# Substitutions in a minibinder against a DUF5615 domain-containing protein

The binder covered a largely helical surface of the DUF5615 domain-containing protein from Candidatus Acetothermia bacterium, where nonpolar side chains lay among charged residues and neighboring loops. All structures were computer models, and every effect on binding was predicted from them rather than measured.

Target sequence: MAPSFLADECVFQGTIDFLRNRGFEVTRAQDLSLRGAPDREVLLRAQKLNLVLLTNDLEFGDIRRYPPSRHKGISVLKLKDYSSMADVHIVLQDLPTKEEHIAGSLFIVDRRRWRKRLRP

Starting binder, 65 residues: NRAANLALVRITRNTLLAAVRGEADEGERAMTGRPPRPMPAAEALRIFRDFLRRLEERTGFSLDQ

Backbone model:
Amino acid sequence: MAPSFLADECVFQGTIDFLRNRGFEVTRAQDLSLRGAPDREVLLRAQKLNLVLLTNDLEFGDIRRYPPSRHKGISVLKLKDYSSMADVHIVLQDLPTKEEHIAGSLFIVDRRRWRKRLRP
Amino acid sequence: NRAANLALVRITRNTLLAAVRGEADEGERAMTGRPPRPMPAAEALRIFRDFLRRLEERTGFSLDQ
């Protein structure tokens, strides 16, 4: 079973389209009345809805600040522009698709690789 | 998987074409806060060519095959 994501508003629509084409369910923060919401509010909503937060905010990559006990999964995409988006999409093709690999875990995805962070 | 790579290519191309038309990606707008303006076609072509080269380097996929 593929995990379901909550994408913050800065995630490219092209990335959402790509993930949906891969079979992931992706809900946008702006469709839940979270446009302009602080990052903590978006994360709390993802936790409440049992969704994996999808974000390009690097502050979420700190596993000590965001340990697994405080979320249902976080995937940080290092996206700055259309060039990095295209490269990240190539890396995302290798991302594990099963819920047991993504849910409750912190993933960091950049133009070269994905990395799974479980604990310090 | 050739089908997955073709879908990736199509999505990437369509995203760049929308940018050329001035239909900037909603996430890009939210991140930058800039007024939208069309991406120069030459810039879009450069990005797409670099993407195809990198996809081939990492996966062996090529549109010419």

Binder helix 1 lay across target F18, H89 and Y82. Helix 2 met the target loop from E9 to F12, and helix 3 ran along target S83, A86, D87 and I90.

Design 1. The substitution L to R at position 8 was predicted to destabilize the complex severely. In helix 1, the leucine had rested against target F18, H89, I90 and Q93, and the variant gave no reliable bound model. This mostly nonpolar site probably could not accommodate a long, charged side chain.

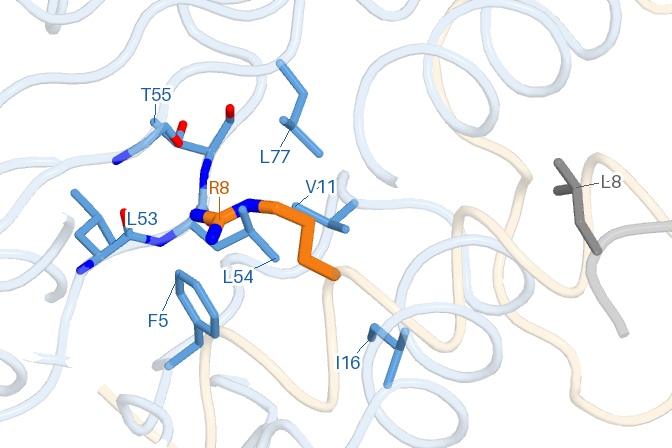
L to R at position 8, overlaid on the earlier pose near target V11, I16, L53 and L77, with the old side chain gray, the new one orange and target residues blue. Here and below, any dashes link polar atoms that lie close in one sampled model; the description keeps to bonds found in a majority of the models.

Design 2. Changing F to K at position 51, in helix 3, gave a predicted loss. Lysine still touched target A86 and I90, but a flexible, charged chain presumably covered these nonpolar residues less well than an aromatic ring.

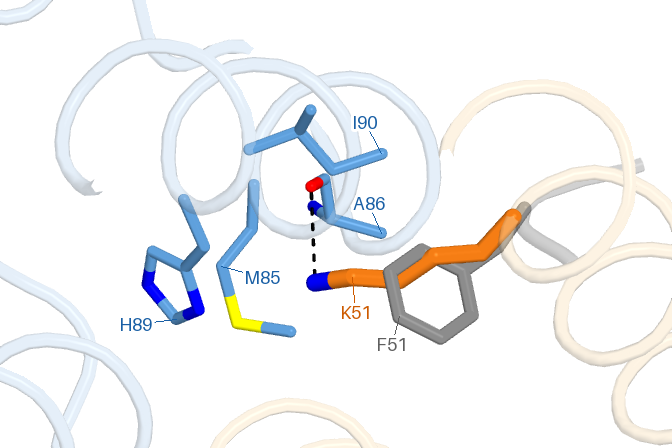
F to K at position 51, with target M85, A86, H89 and I90.

Design 3. With G to L at position 27, the design was expected to be a far weaker binder. This helix 2 glycine had only grazed target E9 through Q13, and with leucine the binder could not be placed confidently. There was probably too little room for a bulky side chain.

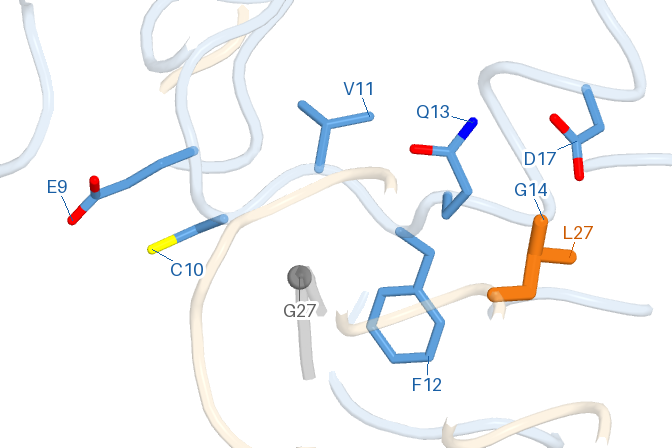
G to L at position 27, overlaid on the earlier pose beside target E9 through G14.

Design 4. A to H at position 7 left predicted binding essentially unchanged. Alanine, in helix 1, had hardly reached target N21, whereas histidine lay against it and formed a hydrogen bond. An exposed bond of this kind may offer little over bonding to water.

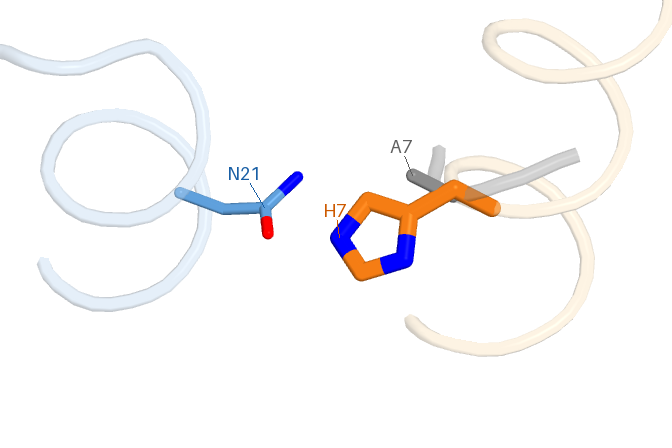
A to H at position 7, with target N21.

Design 5. E to A at position 26 was predicted to stabilize the complex and was carried forward. The helix 2 glutamate had paired with target R28 and R35, while alanine only brushed target E9. The contacts did not explain the gain, although alanine's preference for helices may have contributed.

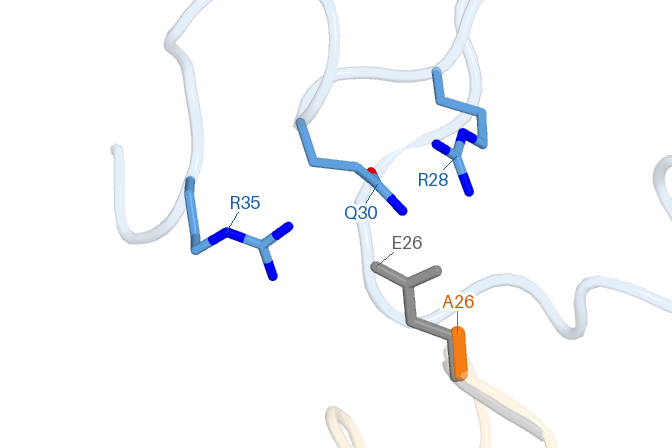
E to A at position 26, with target R28, Q30 and R35.

Design 6. A to S at position 4, M to R at position 31 and T to R at position 32 together gave a predicted loss against design 5, the best design so far. Binder S4 gained a hydrogen bond to target Q93, and position 32 made no lasting contact before or after. Binder M31 had touched target C10, F12 and K80, but arginine kept only C10. That lost packing was a plausible cause, though it was not tested alone.

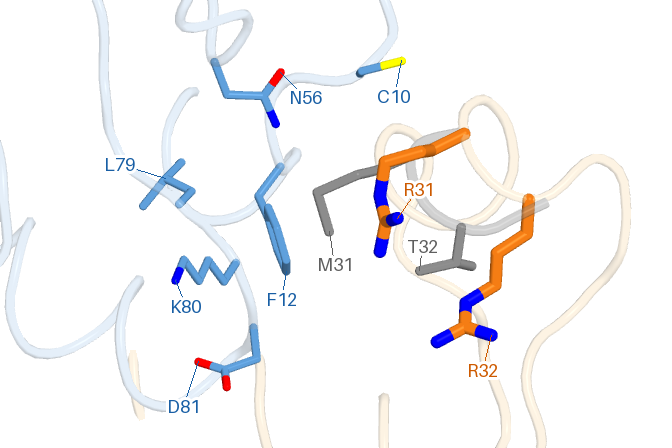
M to R at position 31 and T to R at position 32, with target C10, F12 and K80.

Design 7. A to K at position 30 was expected to make a weaker binder. Lysine kept alanine's contacts with target E9 and C10 and added a salt bridge to E9, while binder E28 gained a hydrogen bond to target Y82. These added contacts left the loss unexplained.

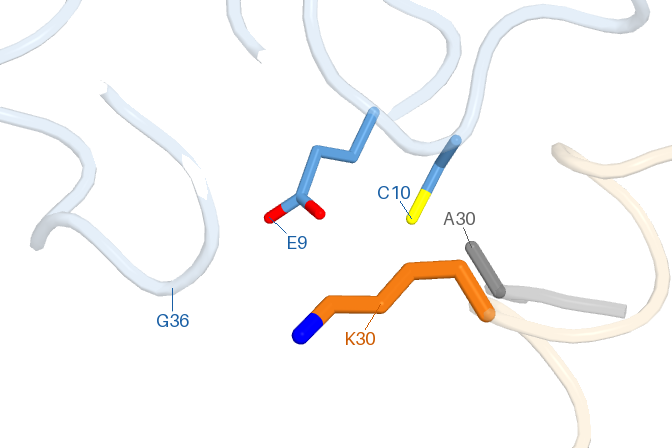
A to K at position 30, with target E9, C10 and G36.

Design 8. A large predicted loss followed L to S at position 8. No dependable bound model emerged, and a small, polar serine could hardly replace leucine against target F18, H89 and I90. Together with design 1, this suggested that the site needed nonpolar bulk.

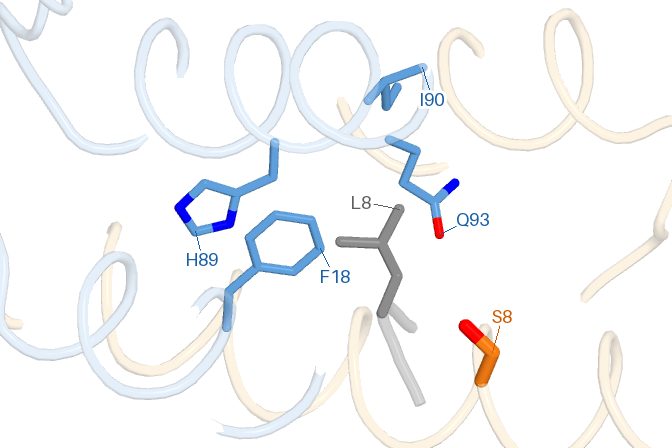
L to S at position 8, overlaid on the earlier pose with target F18, H89, I90 and Q93.

Design 9. The combination of I to T at position 11, A to R at position 30 and M to R at position 31 was predicted to destabilize the complex. Binder I11 had lain against target D17, F18 and N21, whereas threonine scarcely reached N21. Binder R30 formed a salt bridge with target E9 but left C10, and binder R31 again kept only C10. Binder D25 also lost its packing and backbone hydrogen bond with target Y82. The reduced packing may have mattered, but no single substitution could be blamed.

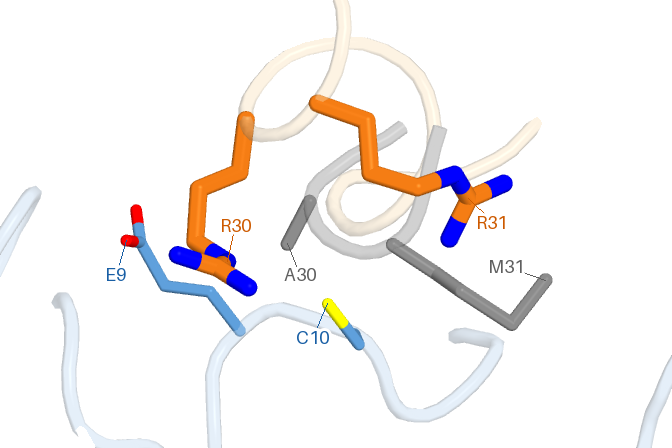
M to R at position 31 and A to R at position 30, with target E9 and C10 and the old binder overlaid on the new pose.

Design 10. With N to S at position 5, R to N at position 54 and L to F at position 55, a weaker binder was expected. Binder S5 lost asparagine's hydrogen bond to target Q93. At position 54, a hydrogen bond replaced the salt bridge to target D87, and a positive charge near target R111 disappeared. Binder F55 touched target I90 as leucine had. The diminished polar contacts may have outweighed any relief of repulsion.

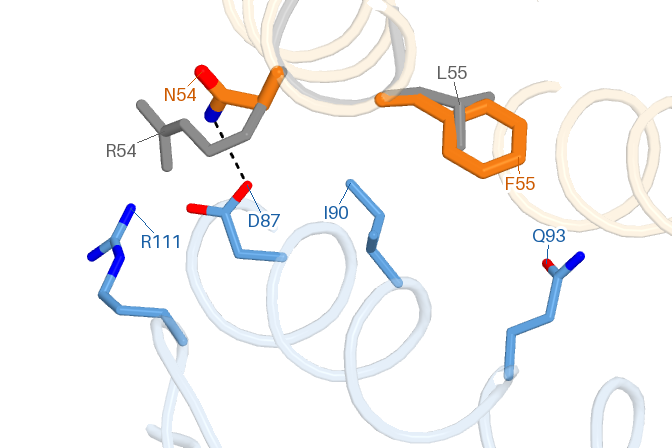
R to N at position 54 and L to F at position 55, with target D87, I90, Q93 and R111.

Design 11. F to Y at position 51 gave a predicted gain and became the best design so far. The ring stayed against target A86 and I90, and its new hydroxyl allowed a hydrogen bond to target Q93. Binder L8 exchanged target H89 and I90 for N21 and R22, and binder T12 formed a hydrogen bond to H89. Unlike lysine in design 2, tyrosine added polarity while keeping the ring, which probably suited this partly polar site.

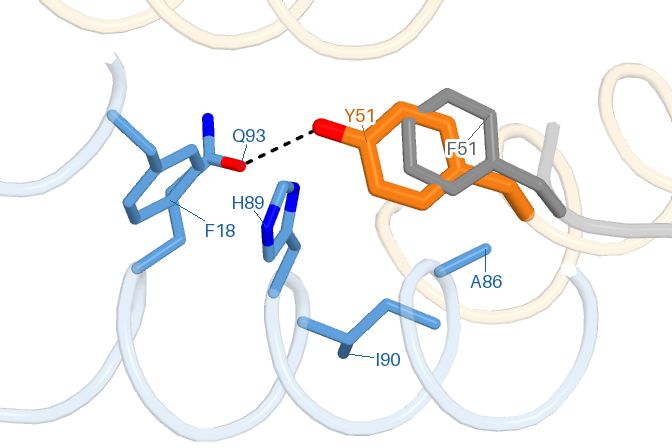
F to Y at position 51, with target F18, A86, H89, I90 and Q93.

Design 12. E to F at position 28, A to K at position 30 and M to Q at position 39 were together predicted to stabilize the complex, and all were carried forward. Binder F28 kept glutamate's contacts with target F12 and Y82 and also reached D81. Binder K30 again paired with target E9, while Q39, in a binder loop, largely gave up methionine's contact with Y82. Since the lysine alone had been unfavorable in design 7, the phenylalanine between aromatic neighbors was the likelier contributor.

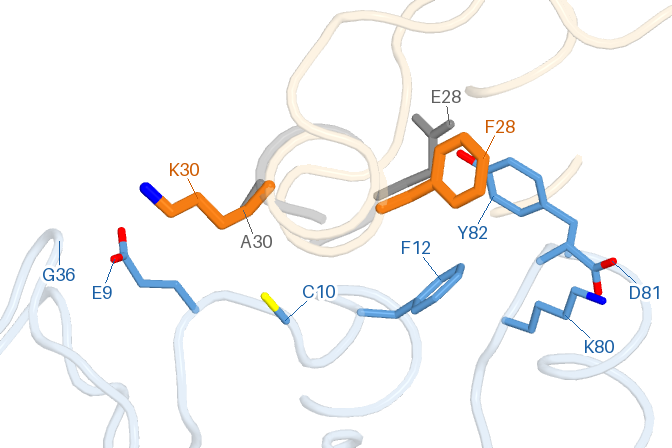
E to F at position 28 and A to K at position 30, with target E9, C10, F12, D81 and Y82.

Design 13. N to M at position 5, K to R at position 30 and I to V at position 47 produced a predicted loss relative to design 12. Binder R30 preserved lysine's contacts, but the shorter V47 touched target S83 without reaching Y82. Target Q93 lost its hydrogen bonds from binder positions 5 and 51 and its contact with L8, and binder L55 left target I90. Loosening around Q93 may have been responsible, although the substitutions were not separated.

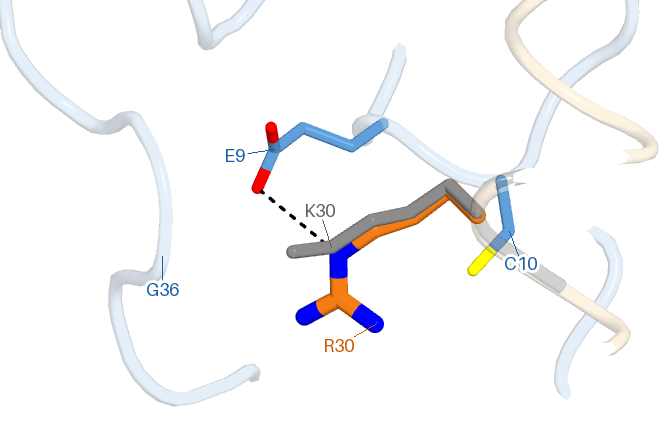
K to R at position 30, with target E9, C10 and G36.

Design 14. V to A at position 9, I to E at position 11 and L to P at position 16 were expected to yield a much weaker binder. The model gave no trustworthy placement. Binder V9 had only skimmed target Q93, but I11 had covered D17, F18 and N21, and L16 had covered Y82 and M85. Glutamate could have been repelled by D17, and proline could have disrupted helix 1.

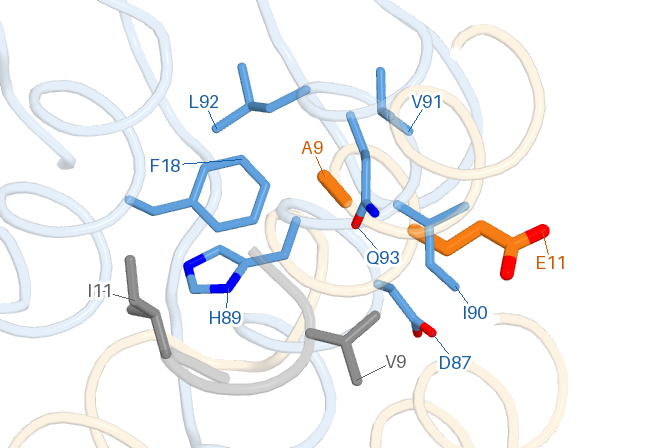
I to E at position 11 and V to A at position 9, overlaid on the earlier pose with target F18, H89, I90 and Q93.

Design 15. L to Q at position 55 was predicted to destabilize the complex strongly. The helix 3 leucine had sat against target I90 and Q93, and glutamine left the binding arrangement uncertain. A polar amide was probably a poor partner for I90.

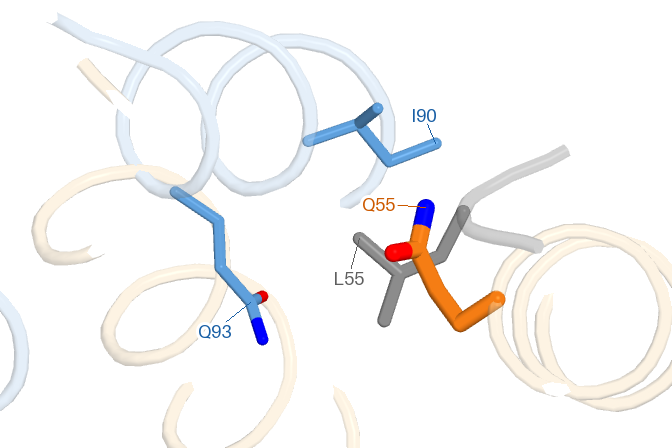
L to Q at position 55, overlaid on the earlier pose with target I90 and Q93.

Design 16. F to E at position 28, restoring the original residue, gave a predicted loss. Glutamate touched target F12 and Y82 and formed a hydrogen bond to Y82, but lost target D81, and binder M31 lost target C10. This reversal isolated a benefit from phenylalanine, whose ring probably fitted the aromatic surroundings better than a negative charge near acidic D81.

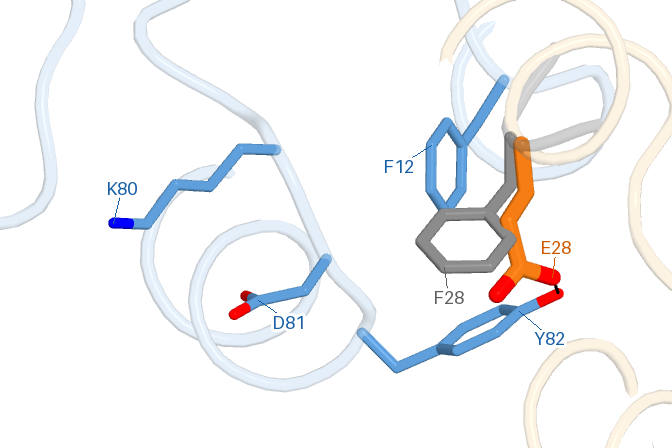
F to E at position 28, with target F12, K80, D81 and Y82.

Design 12 was the best overall and was expected to be a far stronger binder than the start, with a confidently modelled interface. It carried A26, F28, K30, Q39 and Y51.

Final binder: NRAANLALVRITRNTLLAAVRGEADAGFRKMTGRPPRPQPAAEALRIFRDYLRRLEERTGFSLDQ

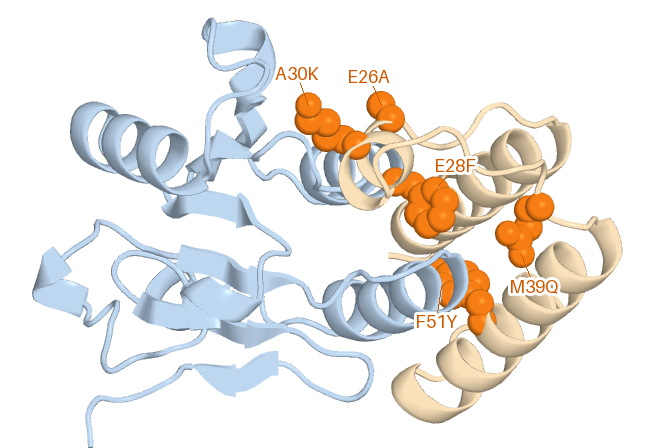
The final complex, with the target pale blue, the binder pale orange and side chains that differ from the start as orange spheres.

The predictions favored nonpolar packing with selected polar contacts. On the binder, this meant leucine at position 8 against target F18, leucine at 55 against I90, phenylalanine at 28 against F12 and Y82, and tyrosine at 51 over A86 and I90 with a bond to Q93. Glycine was preferred to leucine at 27, and alanine to glutamate at 26. Combined substitutions gave more tentative support for keeping binder N5, I11, L16, M31, I47 and R54, while D25 held target Q13, G14 and Y82 in the final model without being varied. The predictions disfavored charged or polar replacements for the leucines at 8 and 55, charge at 28 or 51, and bulk at 27. An added salt bridge or hydrogen bond did not by itself ensure a predicted gain.